The target is a lipoprotein associated with the type VI secretion system of Vibrio; the sequence used may represent one domain of it. Its site consists of β-strands and neighbouring loops, with both hydrophobic and polar residues.

Target sequence: MKKLLPLFLLILLSGCSSQPDPTLIDLKLAASSNLNPDQVGRPSPMVVKLIELNAATTFENAGFFQLYNSASSTLGPDLVAEEEVIMRPGETKDLKLRINDGSKYIGVIGAYQQLDDSQWKFLHTVEIEDRQSVELAITKSSILRVKYVKSQKNKPTTPSTDNE

Starting design, a 68-residue minibinder: MVKEFETLEELLKFIEKMDKEELEKYEIYPIFSINEDGDYDYAEKGYLLKKKGEEEIPLRYARYPRKQ

Here is the predicted structure of the unmutated complex.
Amino acid sequence: MKKLLPLFLLILLSGCSSQPDPTLIDLKLAASSNLNPDQVGRPSPMVVKLIELNAATTFENAGFFQLYNSASSTLGPDLVAEEEVIMRPGETKDLKLRINDGSKYIGVIGAYQQLDDSQWKFLHTVEIEDRQSVELAITKSSILRVKYVKSQKNKPTTPSTDNE
Amino acid sequence: MVKEFETLEELLKFIEKMDKEELEKYEIYPIFSINEDGDYDYAEKGYLLKKKGEEEIPLRYARYPRKQ
Repeated sequence: MKKLLPLFLLILLSGCSSQPDPTLIDLKLAASSNLNPDQVGRPSPMVVKLIELNAATTFENAGFFQLYNSASSTLGPDLVAEEEVIMRPGETKDLKLRINDGSKYIGVIGAYQQLDDSQWKFLHTVEIEDRQSVELAITKSSILRVKYVKSQKNKPTTPSTDNE
Repeated sequence: MVKEFETLEELLKFIEKMDKEELEKYEIYPIFSINEDGDYDYAEKGYLLKKKGEEEIPLRYARYPRKQ
């Protein structure tokens, strides 16, 4: 009896040790002080949507109102999840995202008041089962990636560690 | 034109006047160092603003330890 229990427990532990690593993104959103100006140039808060995708093409081709108002019908099976945050002028948000299984991309859209004058759409390709760091600047007119630290797991060994 | 910034806030302040069309002329690269384990230390602080179609960024921005 007791000998069978230790063997059974050992088998269970072996099965559990092969789980895949989670997909994690440290996402920093940094809004400029003149974020989202209105018709007279006053900075305004802005909705930013985060959209998890398993495929990028429909998102890349879709217009703002299709993605903002009708994301589910527009993206269909490509849509995995969506979330909204509100960015205020001069605000920085640090988000720690656990990405759902099957998601290969994070789409980011900003609800700019001066939509025609904006680069309101951004797409990030996710490093699956790894941790990555992304910084986005959200200016009065554009969403820009300003820093990306790719996977720590897959970095090559560098010879420069011996040479300062 | 190539210009270096120590902080994200400084970069944002420099580009805040630029409209979409002007910003589209530029690329932004991080500045980081390699830690003692040979990994990139993204806690390195700095950003390089570069106009598109100009010379490649020298690798020294990606490889050297920085000073605070």

All structures and outcomes described here come from model predictions rather than experiments. Each variant is made from the best design so far and compared with it. Changed positions always belong to the binder.

## Position 47

The first change is Y to A at position 47, in the fourth strand. The tyrosine hydrogen-bonds to target E135 and rests against V146. The result is a large predicted loss. The variant has no reliable placement on the target, probably because alanine supplies neither the hydroxyl nor the ring's hydrophobic surface.

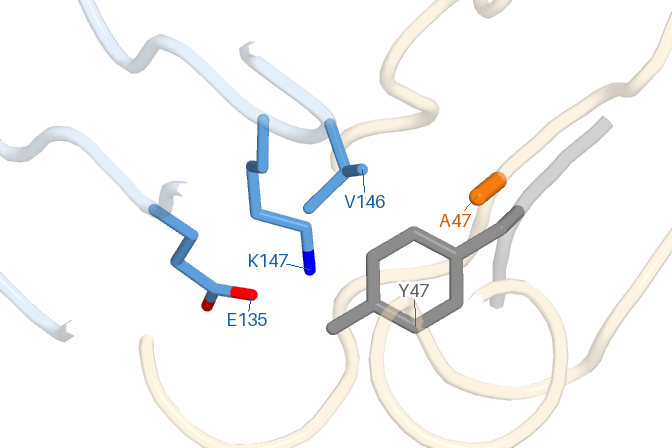
Y to A at position 47, overlaid on the earlier pose near target E135, V146 and K147, with the old side chain gray, the new one orange and target residues blue. These views use one predicted model apiece and draw its polar contacts as dashes; the text goes by what most predictions agree on, which may be fewer bonds.

## Positions 24 and 42

This variant combines E to Q at position 24, in the second helix, with Y to D at position 42, in a loop. E24 grazes target Q119, and Y42 lies against S133. It scores below the starting design. Q24 sits more firmly against Q119, but D42 has no consistent contact. Losing the ring may be the cost, although neither change is tested alone.

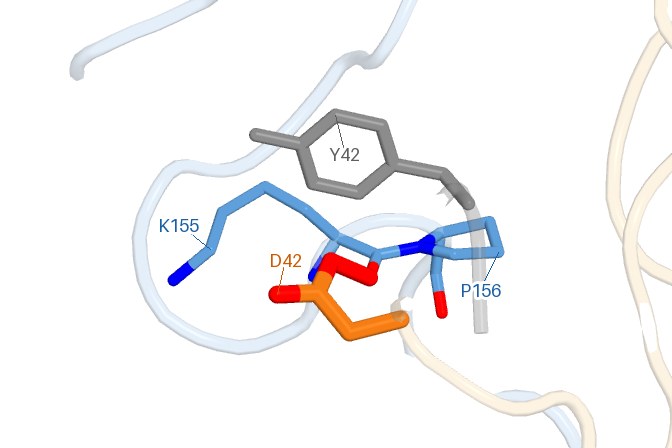
Y to D at position 42, with the old binder overlaid on the new pose near target K155 and P156.

## Positions 16 and 17

Two loop residues change: E to L at position 16 and K to Q at position 17. E16 makes a backbone hydrogen bond with target N34, while K17 only brushes K140. The pair is predicted to impair binding severely, and no dependable pose emerges. Leucine may suit this polar patch poorly, but the two effects cannot be separated.

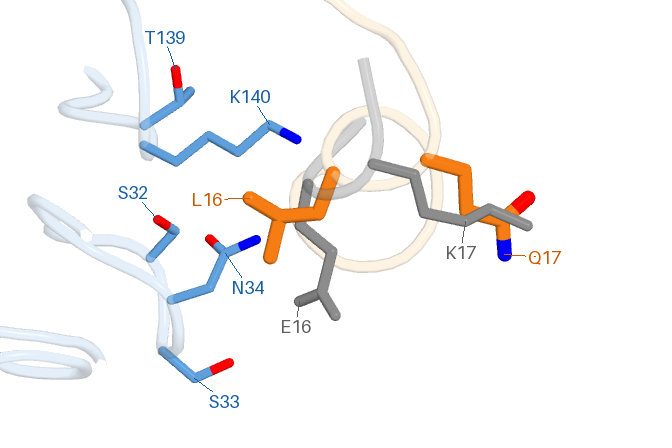
E to L at position 16 and K to Q at position 17, overlaid on the earlier pose near target N34 and K140.

## Threonine at position 20

The change is K to T at position 20, in the second helix. The lysine hydrogen-bonds to the backbone of target D116 and lies along D117, S118 and Q119. The variant is far inferior by the score, and its placement becomes uncertain. Short, β-branched threonine probably cannot reach along this acidic loop, and it also favours helices less.

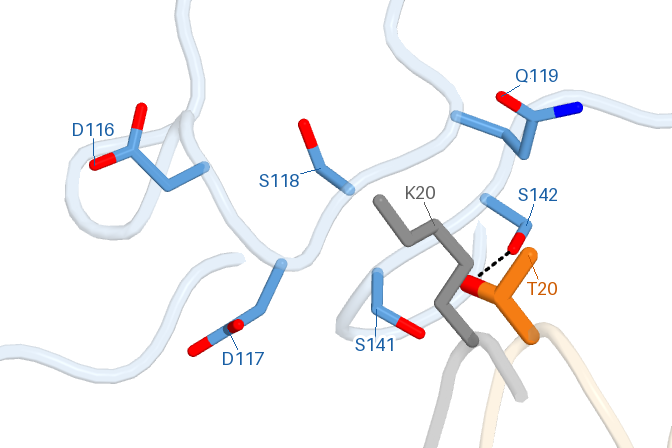
K to T at position 20, beside target D116, D117, S118 and Q119.

## Position 23

In the same helix, L to S at position 23 replaces a residue that contacts target L144. A large predicted loss follows, with no trustworthy pose. Small, polar serine probably gives up a hydrophobic contact that helps seat the helix.

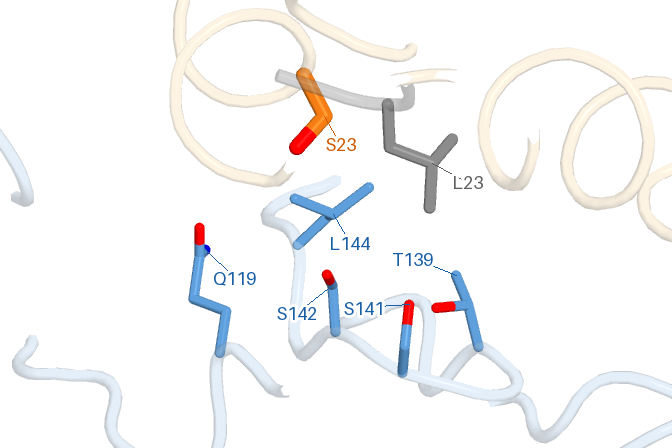
L to S at position 23, near target Q119, T139 and L144.

## Position 9

The change is E to Q at position 9, in the first helix, where the glutamate has no lasting target contact. This variant scores above the starting design and becomes the best design so far. The pose shifts, and Q9 hydrogen-bonds to the backbone of target A31. An amide can donate a hydrogen bond, unlike a charged carboxylate, which may explain the gain.

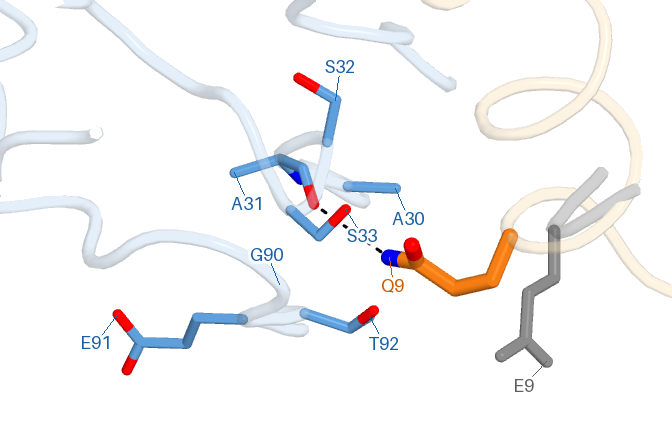
E to Q at position 9, near target A30, A31, S32 and G90.

## Leucine at position 20

With Q9 in place, the change is K to L at position 20. The lysine bonds to the backbone of target D116 and contacts D117 and S118. The variant scores far below the best design so far. L20 touches S118 and Q119 but cannot make the side-chain hydrogen bond. The binder shifts, gaining some contacts but losing the salt bridge from its E27 to target K147, which suggests that this pose relies on the lysine.

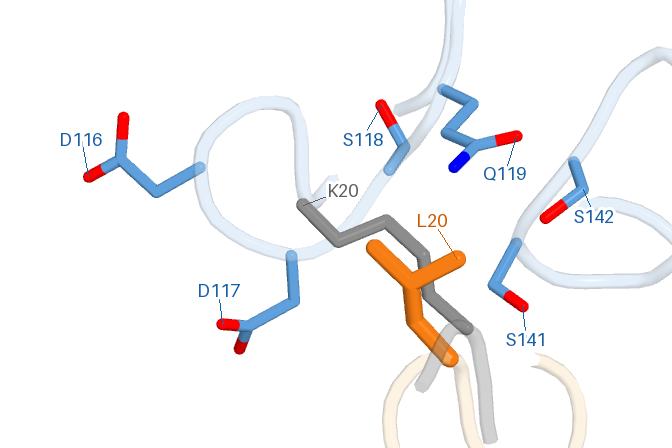
K to L at position 20, beside target D116, D117, S118 and Q119.

## Alanine at position 30

In the second strand, P to A at position 30 replaces a proline lying against target V146 and Y148. The change is predicted to improve binding and is carried forward. The pose shifts: A30 pairs its backbone with target K147 and V149 and still touches Y148, while binder F32 gains a backbone bond to V149. Proline lacks a backbone NH, so its removal probably lets the strands pair as in a β-sheet. Binder L8 loses its contacts with target A30, A137 and V146.

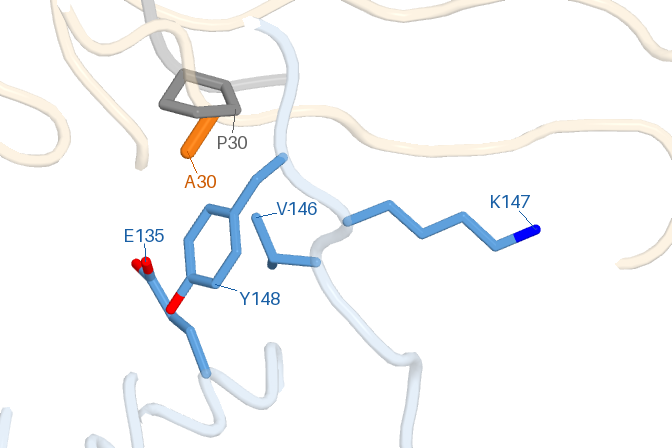
P to A at position 30, beside target V146, K147 and Y148.

## Positions 28 and 48

The changes are I to T at position 28 and L to A at position 48, both in strands. I28 contacts target L144 and V146 and pairs its backbone with K147; L48 is marginally near V149. The outcome is a predicted loss. In a shifted pose, T28 keeps V146 and the backbone bond but loses L144, and A48 has no regular contact. Reduced hydrophobic bulk at either position could be responsible.

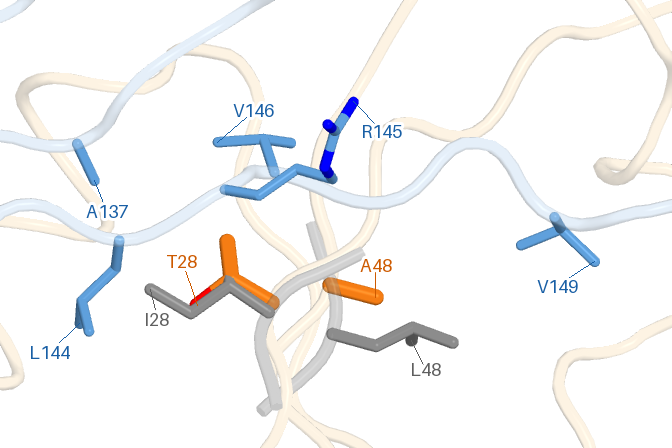
I to T at position 28 and L to A at position 48, near target L144, V146 and V149.

## Position 67

The change K to R at position 67 affects a loop residue that skims target E127 and D130. The score is essentially unchanged, and the variant is not kept. R67 skims R131 and Q132 instead, consistent with a peripheral position that accepts either basic residue.

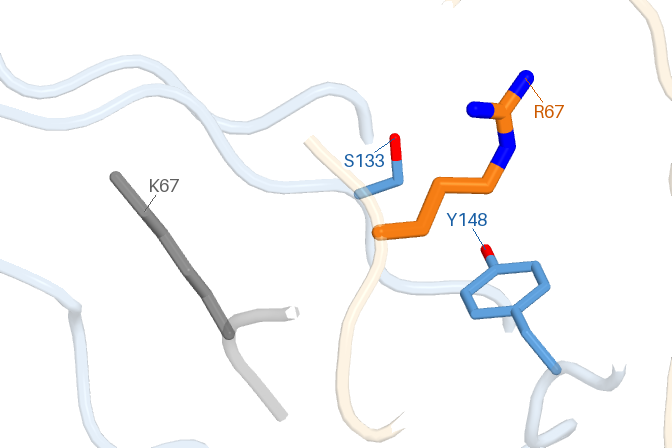
K to R at position 67, with the old binder overlaid on the new pose near target S133 and Y148.

## Positions 18 and 61

This variant joins M to R at position 18 with Y to F at position 61. M18, in a loop, lightly touches target K140 and S141. Y61, in the fifth strand, contacts V149 and makes a backbone hydrogen bond with Q152. The variant scores level with the best design so far and is set aside. R18 remains marginal, and F61 loses the bond but keeps V149, suggesting that the hydroxyl is dispensable.

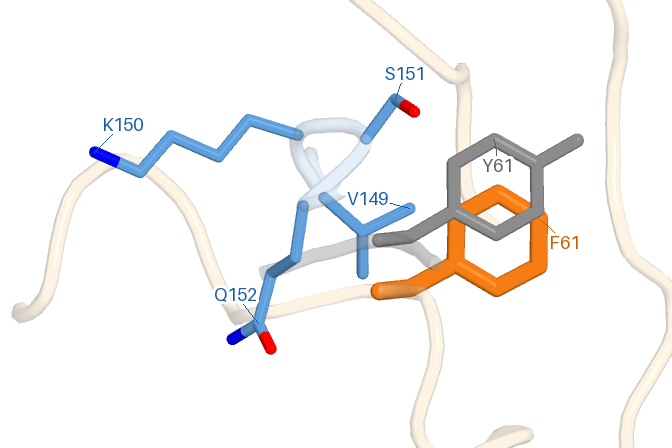
Y to F at position 61, beside target V149, K150, S151 and Q152.

## Leucine at position 20, with A30

The change K to L at position 20 is repeated in the design carrying Q9 and A30. Here the lysine lies against target D117, S118 and Q119 without a hydrogen bond. No appreciable gain or loss is predicted, and K20 stays. L20 contacts D117, S118 and S141. There is now no bond to lose, and the strand pairing may hold the binder well enough to tolerate the leucine.

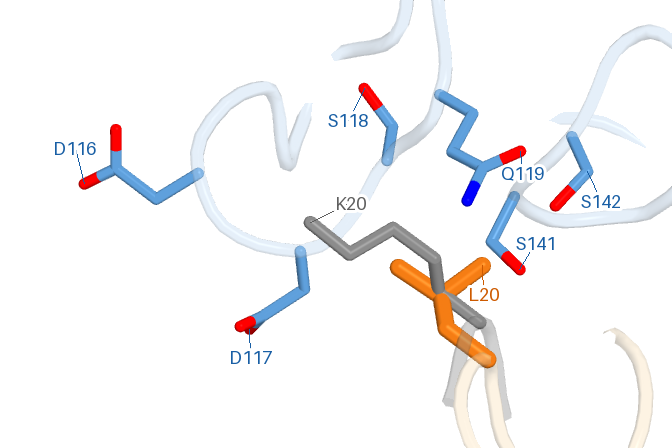
K to L at position 20 in the A30 design, beside target D117, S118, Q119 and S141.

## Positions 31 and 32

The second strand receives I to Y at position 31 and F to Y at position 32. I31 touches target V149; F32 contacts Y148, V149 and K150 and pairs its backbone with V149 and S151. The variant scores about the same and is not adopted. In a shifted pose, Y31 keeps V149, but Y32 retains only Y148, and binder R60 and A62 lose backbone bonds. Renewed contacts from binder L8 may compensate.

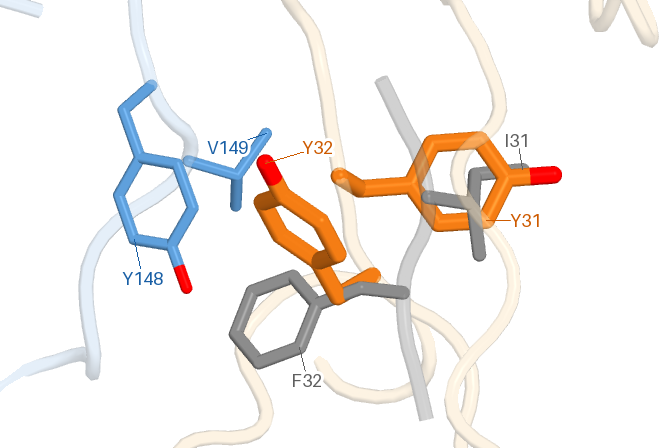
I to Y at position 31 and F to Y at position 32, with the old binder overlaid on the new pose near target Y148 and V149.

## Position 27

The change is E to Y at position 27, a second-strand residue that forms a salt bridge with target K147. Predicted binding is little altered, so E27 remains. The tyrosine lies against K147, and contact with the lysine's long side chain may substitute for the charge pair.

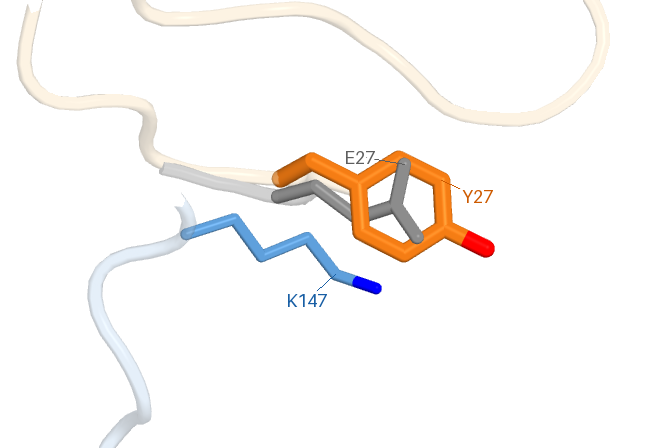
E to Y at position 27, beside target K147.

## Positions 19 and 28

Here D to V at position 19 accompanies I to T at position 28. D19, in a loop, grazes target S141; I28 contacts L144 and V146 and pairs with K147. The variant is markedly inferior by the score. V19 remains peripheral, while T28, in a shifted pose, keeps V146 and bonds to the R145 backbone but loses L144 and K147. Both T28 variants lose L144 and score lower, which implicates threonine without isolating it.

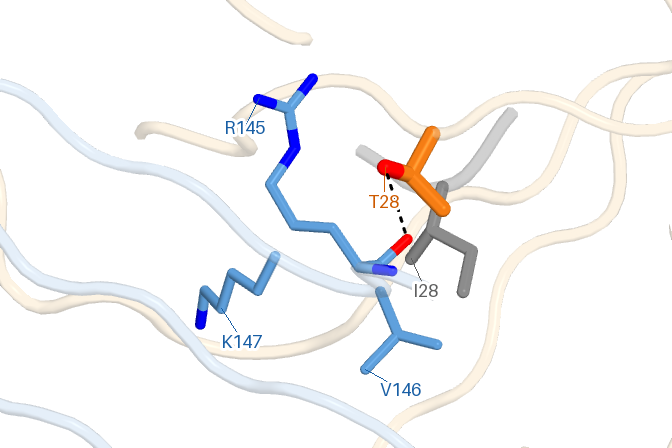
I to T at position 28, with the old binder overlaid on the new pose near target R145, V146 and K147.

## Position 18

The single change M to L at position 18 replaces a residue at the fringe of target K140 and S141. The score hardly moves, and the change is dropped. L18 only brushes K140, so this side chain appears to contribute little.

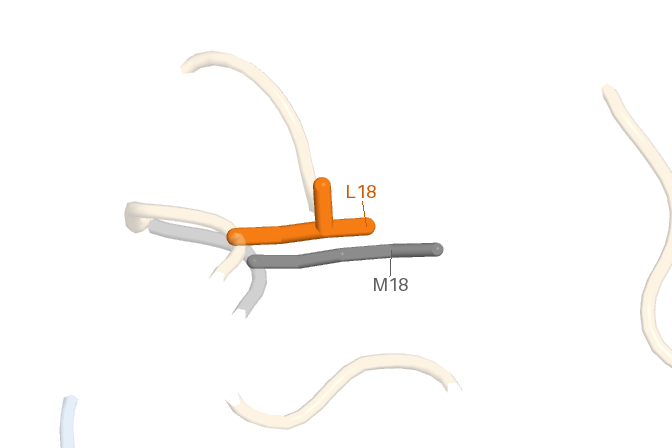
M to L at position 18, with no target residue close enough to be drawn.

## Positions 29 and 32

The changes are Y to F at position 29 and F to G at position 32. Y29 contacts target K147 and V149. F32 lies against Y148, V149 and K150 and pairs its backbone with V149 and S151. The variant is superior by the score, and both changes are kept. F29 preserves the tyrosine's contacts, and G32 keeps the backbone bonds. Binder Y40 now contacts target Y148 and bonds to the V149 backbone, while binder L23 contacts L144. Removing the ring at 32 may make room for Y40, but the gain belongs to the pair.

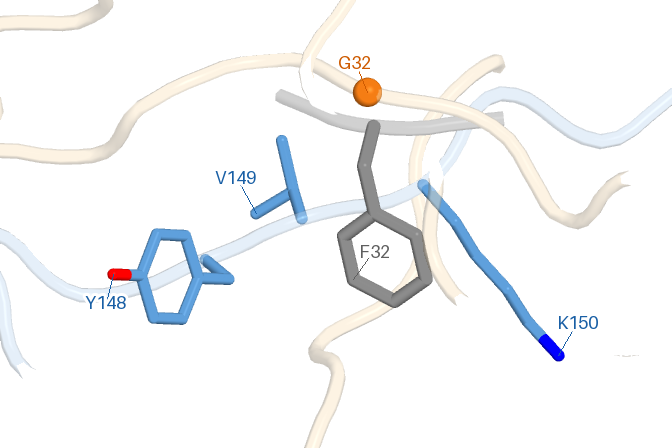
F to G at position 32, beside target Y148, V149 and K150.

## Methionine at position 30

The change is A to M at position 30, where alanine pairs with target K147 and V149 and touches Y148. It is predicted to impair binding. M30 keeps these interactions, but binder L23 and I31 lose contacts and Y40 loses its bond to V149. The longer side chain may crowd the interface.

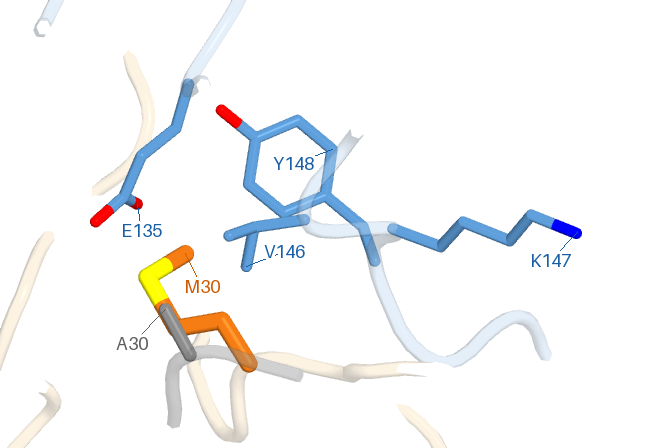
A to M at position 30, beside target V146, K147 and Y148.

## Position 14

In the first helix, F to Y at position 14 alters a residue with no persistent target contact. The variant scores below the best design so far. Y14 also stays off the target, yet the pose shifts and binder G32 loses its bond to V149. Direct contacts do not explain this; the hydroxyl may disturb the binder's own packing.

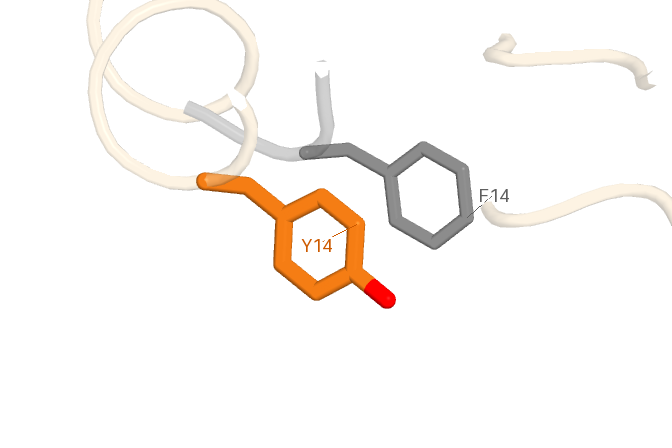
F to Y at position 14, with no target residue close enough to be drawn.

The best design overall carries Q9, F29, A30 and G32. It scores far above the starting design, and its interface is predicted with confidence.

Final design: MVKEFETLQELLKFIEKMDKEELEKYEIFAIGSINEDGDYDYAEKGYLLKKKGEEEIPLRYARYPRKQ

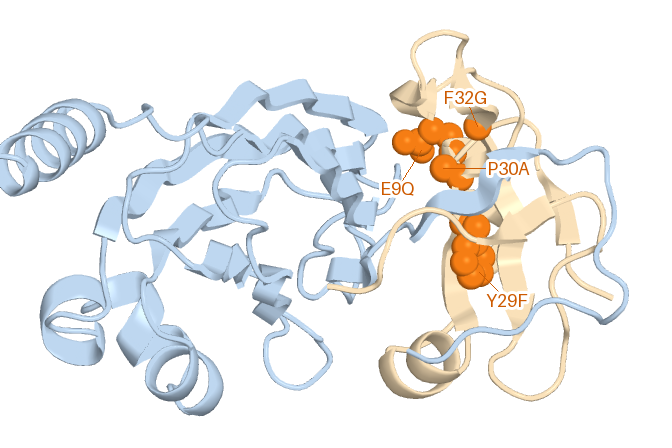
The final complex, with the target pale blue, the binder pale orange and side chains that differ from the start as orange spheres.

The predictions favour a binder that pairs backbones with the target strand from K147 to S151. Binder positions 28, 30 and 32 provide this pairing, and positions 60, 62 and 64 add backbone bonds to target Q152, K150 and Y148. Position 30 does best with a small residue that has a free NH, rather than proline or methionine. Glycine at 32 is favoured together with F29, and leaves Y40 lying against target Y148.

Around this strand, the predictions favour hydrophobic side chains at binder 23 and 28, facing target L144 and V146, and a tyrosine at 47 that reaches both E135 and V146. The polar edge suits an amide at 9 for the target A31 backbone and a lysine at 20 for the D116 to S118 loop, although leucine is tolerated there in the A30 design. Binder positions 18, 27 and 67 accept the alternatives tried. The changes to avoid are small side chains at 23 and 47, threonine at 20 and tyrosine at 14; threonine at 28, leucine at 16 and aspartate at 42 are also suspect, though each appears only alongside another change.